# Side-chain swaps in a minibinder designed against YfdN

The target was YfdN, an uncharacterized protein from Escherichia coli: MSMSLLNDVQKFIEAHPGCTSGDIADAFAGYSRQRVLQSASKLRQSGRVAHRCEGDTHRHFPRLTERAQDPEPQPVRETRPVRNFYVGTNDPRVILCLTRQAEELESRGLYRRAATVWMAAFRESHSQPERNNFLARRERCLRKSSKRAASGEEWYLSGNYVGA

The starting design was a minibinder of 72 residues: SYYEEEELGKMELRFMLMDRGLDASDETVERLYRIFMKGVEEFQKENPDEEDPFDAFVDDEMFDRVIDLINQ

The site had a hydrophobic patch, formed by the target's Val94, Cys97 and Leu98 beside Gln101, and a helical face where Arg112, Arg113 and Arg123 flanked Thr116, Met119 and Ala120. The binder's Tyr2 and Tyr3 covered the patch and made backbone hydrogen bonds to Gln101. Its first helix laid Met11 and Phe15 on the helical face, while its Glu5, Glu12 and Asp52 paired with target Arg113, and its Asp55 with Arg112.

All structures and binding effects described here were computed, not measured.

## 1. G9D/M62N

The G9D/M62N candidate showed greatly improved predicted binding over the starting design. Gly9, in the binder's first helix, had only grazed target Arg113, whereas Asp9 formed a salt bridge with it. Position 62, in the fourth helix, made no lasting contact before or after. The pose shifted, parting binder Glu5 from Arg113 and binder Met18 from target Arg123. The new charge pair seemed the likelier source of the gain, although the swaps were not tested separately. Both were carried forward.

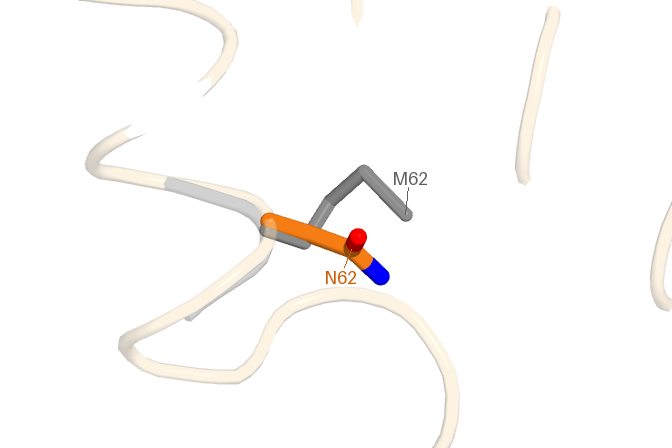
M62N, with the old binder laid onto the new pose, the old side chain gray and the new one orange; target residues, blue in other close-ups, are too distant to be drawn. Dashes in these pictures mark polar contacts in a single prediction; a bond that most other predictions lack is treated as absent in the text.

## 2. Y2F/D9E

Y2F/D9E was predicted to be probably a worse binder than the best design so far, and was dropped. In the binder's N-terminal loop, Phe2 kept the tyrosine's contacts with target Val94, Cys97, Leu98 and Gln101, and binder Glu9 still paired with target Arg113. The pose moved, however, separating binder Glu51 and Asp52 from target Arg108 and Leu110. The longer acid may have displaced the binder, but either swap could have been responsible.

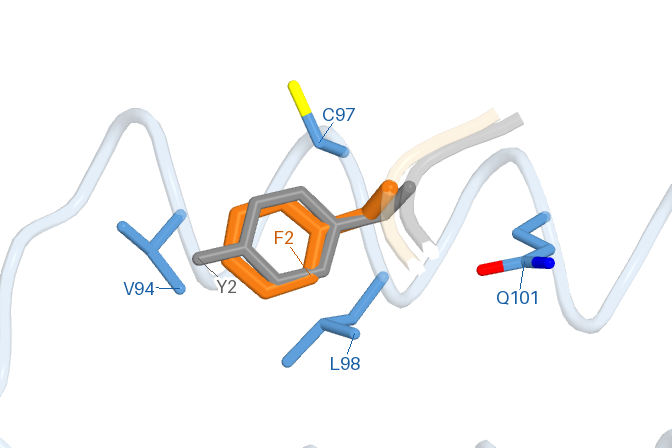
Y2F with target Val94, Cys97, Leu98 and Gln101.

## 3. D19I/A24T

As a variant of the best design so far, D19I/A24T was modelled as a weaker binder. Asp19, in the binder's first helix, had formed a salt bridge with target Arg138, which isoleucine merely brushed. Binder loop position 24 stayed out of contact. In the shifted pose, binder Glu12 left target Arg113 for Arg138. Removing an acid from beside an arginine plausibly contributed to the loss, and neither swap was kept.

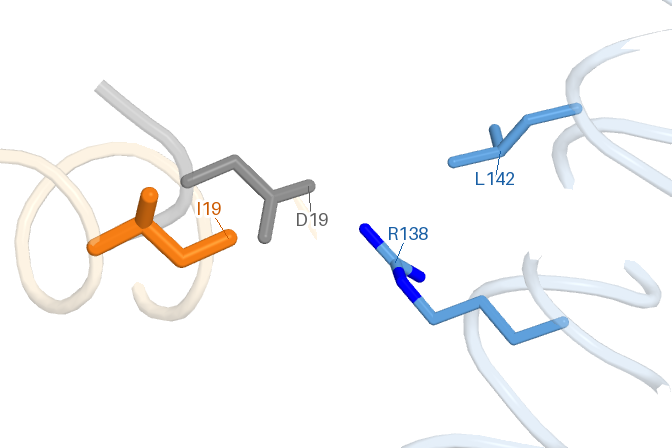
D19I with target Arg138 and Leu142.

## 4. D60W

The D60W candidate showed sharply reduced predicted binding and was discarded. Asp60, in the binder's fourth helix, had no stable partner on the target, and tryptophan scarcely reached target Arg112. The binder shifted: its Glu5 and Met18 regained their arginine contacts, but its Tyr2 left target Val94 and its Leu8 left Arg113 and Thr116. The bulky ring apparently disturbed packing elsewhere while adding little of its own.

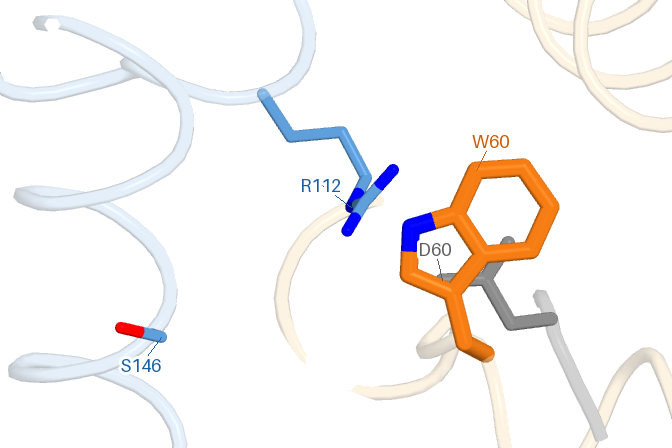
D60W with target Arg112 and Ser146.

## 5. Y3I/D9Q/A24Y

Y3I/D9Q/A24Y was computed to be a far worse binder than the best design so far, and was set aside. It could not be placed reliably on the target, so its contacts were unknown. Binder Tyr3 had rested against target Leu98 and Ala120, binder Asp9 had paired with Arg113, and binder Ala24 had lain outside the interface. Losing an aromatic ring and a charge together may have been too much, though no single swap could be blamed.

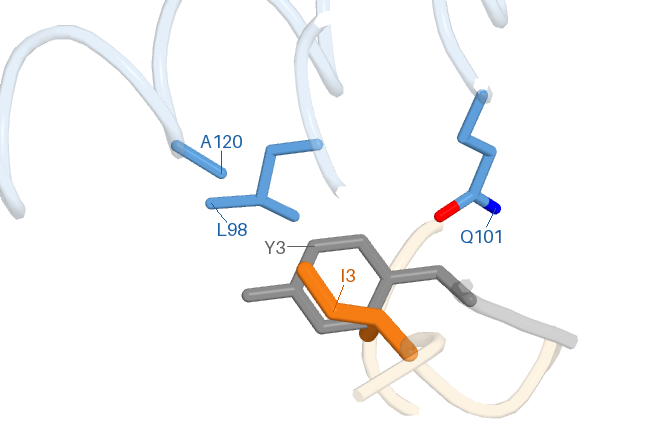
Y3I with target Leu98, Gln101 and Ala120.

## 6. V40A

Made from the best design so far, V40A was a weaker predicted binder and was not retained. Neither side chain at this position in the second helix held on to the target. Elsewhere, binder Asp19 and Arg20 gained hydrogen bonds to target Gly30 and Arg35, while binder Leu8, Glu51 and Asp52 lost contacts. The smaller residue may have loosened the binder's own fold, but the contacts gave no direct explanation.

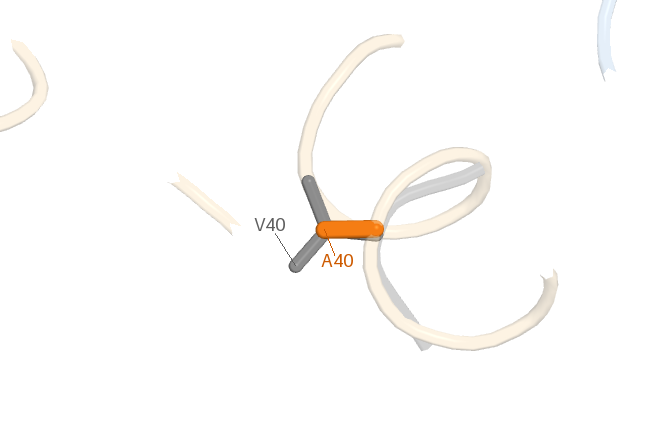
V40A, with the old binder laid onto the new pose and no target residue near enough to draw.

## 7. E5M

The E5M candidate showed reduced binding in the prediction, leaving the best design so far unchanged. Glu5, in the binder's first helix, had no persistent contact, and methionine settled against target Arg113. As the pose adjusted, binder Glu12 and Asp19 lost their salt bridges to target Arg113 and Arg138. Those losses may have outweighed the new packing.

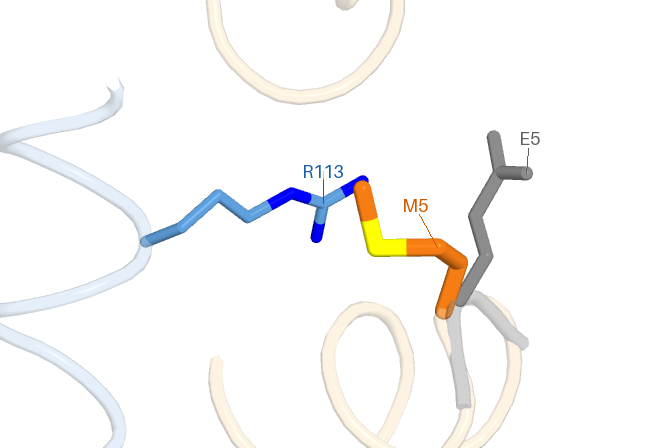
E5M with target Arg113, the old binder superposed on the new pose.

## 8. S1L/F15V/R20E

S1L/F15V/R20E was predicted to bind worse than the best design so far, and was dropped. At the binder's N-terminus, leucine touched target Gln101 as serine had. In its first helix, Phe15 had spanned target Thr116, Met119, Ala120 and Arg123, whereas valine reached only Met119 and Tyr161. Binder Glu20, replacing an unengaged arginine, gained a salt bridge to target Arg35 and hydrogen bonds to the backbone of Met1 and Ser2. These additions may not have made up for the broad coverage of the aromatic ring.

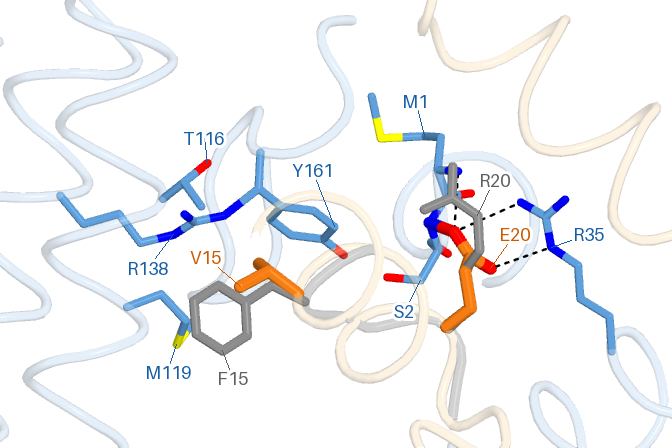
F15V/R20E with target Met1, Ser2, Arg35, Thr116, Met119, Arg138 and Tyr161, the old binder superposed on the new pose.

## 9. E12M/M18E/D59S

Relative to the best design so far, E12M/M18E/D59S was a weaker binder in the model and went no further. In the first helix, Met12 kept glutamate's packing against target Arg112 and Thr116 but could not form its salt bridge with Arg113. Binder Glu18 turned a glancing contact with target Arg123 into a salt bridge, and binder loop residue 59 moved from the edge of target Arg112 to Ala149. The charge lost at position 12 may have mattered more than the one gained at 18.

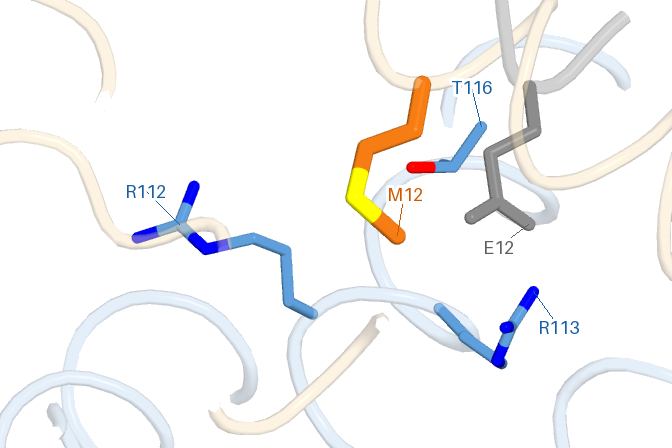
E12M with target Arg112, Arg113 and Thr116.

## 10. E5M/M11L/D59T

The E5M/M11L/D59T candidate showed improved predicted binding and became the best design so far. Binder Met5 again lay against target Arg113, binder Leu11 kept methionine's contact with target Thr116, and binder Thr59 gave up aspartate's faint contact with target Arg112. The pose shifted, bringing binder Leu8 onto target Val117. Since E5M alone had been unfavorable, M11L, D59T or both made the difference, possibly in concert with Met5. Leucine may have seated the first helix more snugly.

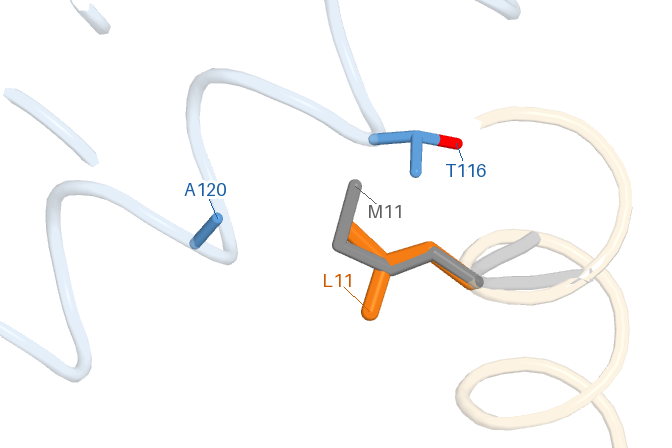
M11L with target Thr116 and Ala120, the old binder superposed on the new pose.

## 11. E12Y

E12Y was computed to be a worse binder than the best design so far, so glutamate stayed. Tyrosine lay across target Arg113, Thr116 and Val117, but the salt bridge to Arg113 and the contact with Arg112 disappeared, and the binder adopted a different pose. As with methionine at this position, packing seemed a poor substitute for a carboxylate on so basic a surface.

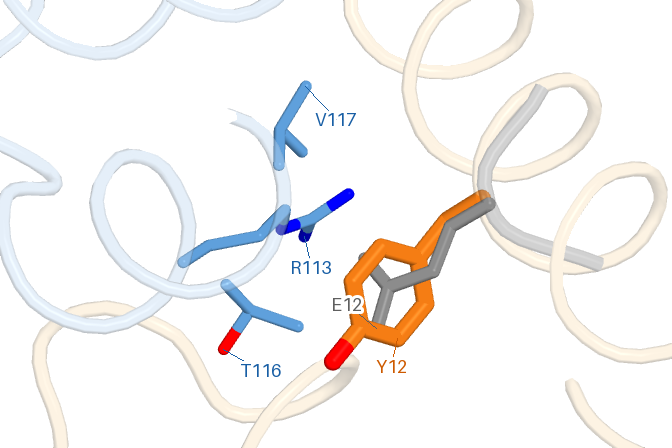
E12Y with target Arg113, Thr116 and Val117, the old binder superposed on the new pose.

## 12. L11M/E51L/A56V

As a variant of the best design so far, L11M/E51L/A56V was a weaker predicted binder and was not kept. Binder Met11 still met target Thr116. Leu51, in a binder loop, traded glutamate's salt bridge with target Arg108 for marginal contacts. In the third helix, Val56 reached target Arg148, Ala149 and Ala150, with a backbone hydrogen bond to the last, where alanine had been unengaged. The lost charge pair, the return to Met11 or the shift that broke binder Glu12's bridge to target Arg113 could each have contributed.

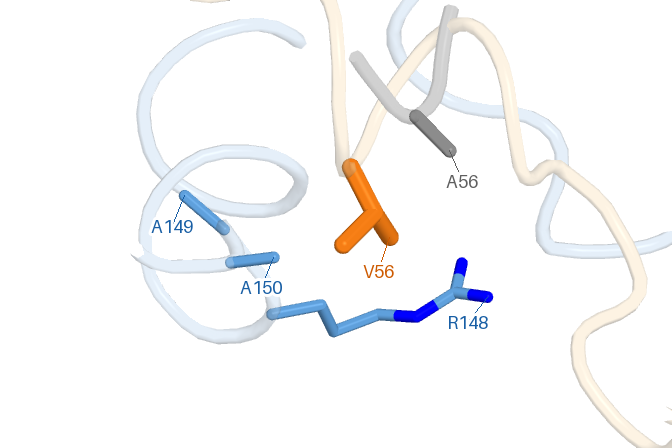
A56V with target Arg148, Ala149 and Ala150.

## 13. D55M

The D55M candidate showed improved computed binding and was carried forward. By this stage Asp55, in the binder's third helix, only rested against target Arg113, with no salt bridge. Methionine lay against both Arg112 and Arg113 and made a backbone hydrogen bond to Arg112. With the accompanying shift, binder Glu12 gained a hydrogen bond to target Thr116, although binder Leu8 left Thr116 and Val117. A flexible nonpolar side chain probably suited the aliphatic stems of these arginines.

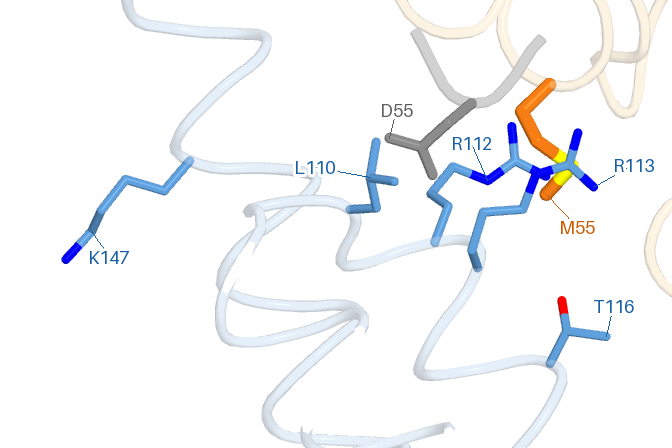
D55M with target Leu110, Arg112, Arg113, Thr116 and Lys147.

## 14. G39L

G39L was predicted to be about as good a binder as the best design so far, and was not adopted. Neither glycine nor leucine at this position in the second helix engaged the target. Binder Asp19 gained contact with target Val162 while binder Asp52 lost packing against target Arg113, among other changes that appeared to cancel out.

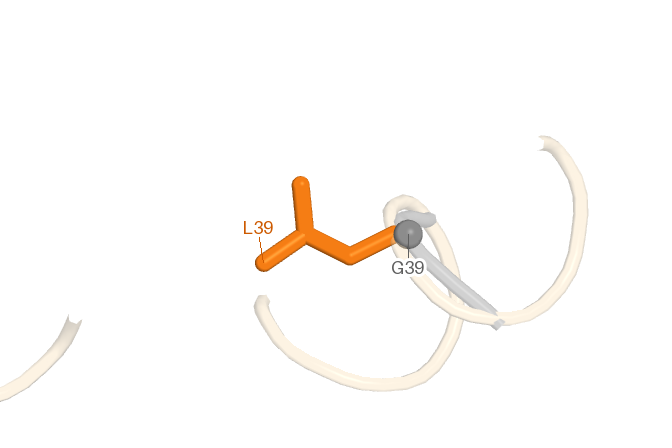
G39L, with the old binder laid onto the new pose and no target residue near enough to draw.

## The final design and what the target wants

The best design overall was candidate 13, which carried E5M/G9D/M11L/D55M/D59T/M62N and was predicted to bind far better than the start, with a confidently modelled interface.

Its sequence was: SYYEMEELDKLELRFMLMDRGLDASDETVERLYRIFMKGVEEFQKENPDEEDPFMAFVTDENFDRVIDLINQ

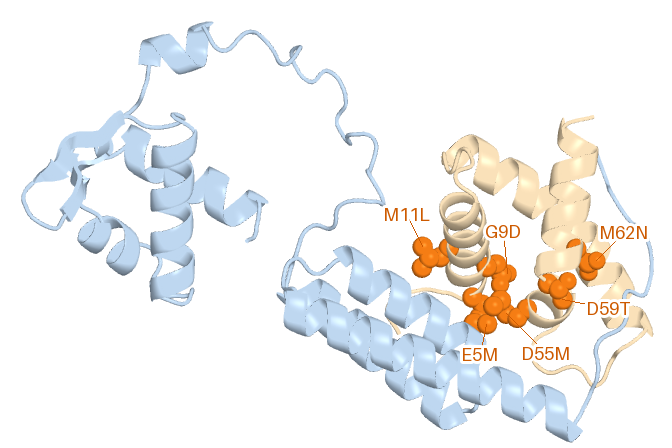
The final complex, with the target pale blue, the binder pale orange and the side chains that differ from the start as orange spheres.

The predictions favored a binder that met the target's arginines with both charge and packing. Binder Asp9 and Asp52 paired with target Arg113, binder Glu51 with target Arg148, and binder Glu12 hydrogen-bonded to target Thr116. Methionine was preferred to aspartate at binder position 55, against Arg112 and Arg113, while Met5 was favored only in company with Leu11 and Thr59.

The favored designs also kept aromatic rings at binder positions 2 and 3, over the patch around target Leu98, and at 15, across the target helix from Thr116 to Arg123. In the final model, binder Met18 covered target Phe85 and Tyr86, and binder Phe43 and Phe57 met target Trp155, though these contacts were not tested.

The predictions argued against removing the acids at binder positions 9, 12, 19 and 51 or shrinking the rings at 3 and 15, although only position 12 was tested on its own. They also disfavored tryptophan at 60 and alanine at 40, so positions outside the interface could not be assumed free to change.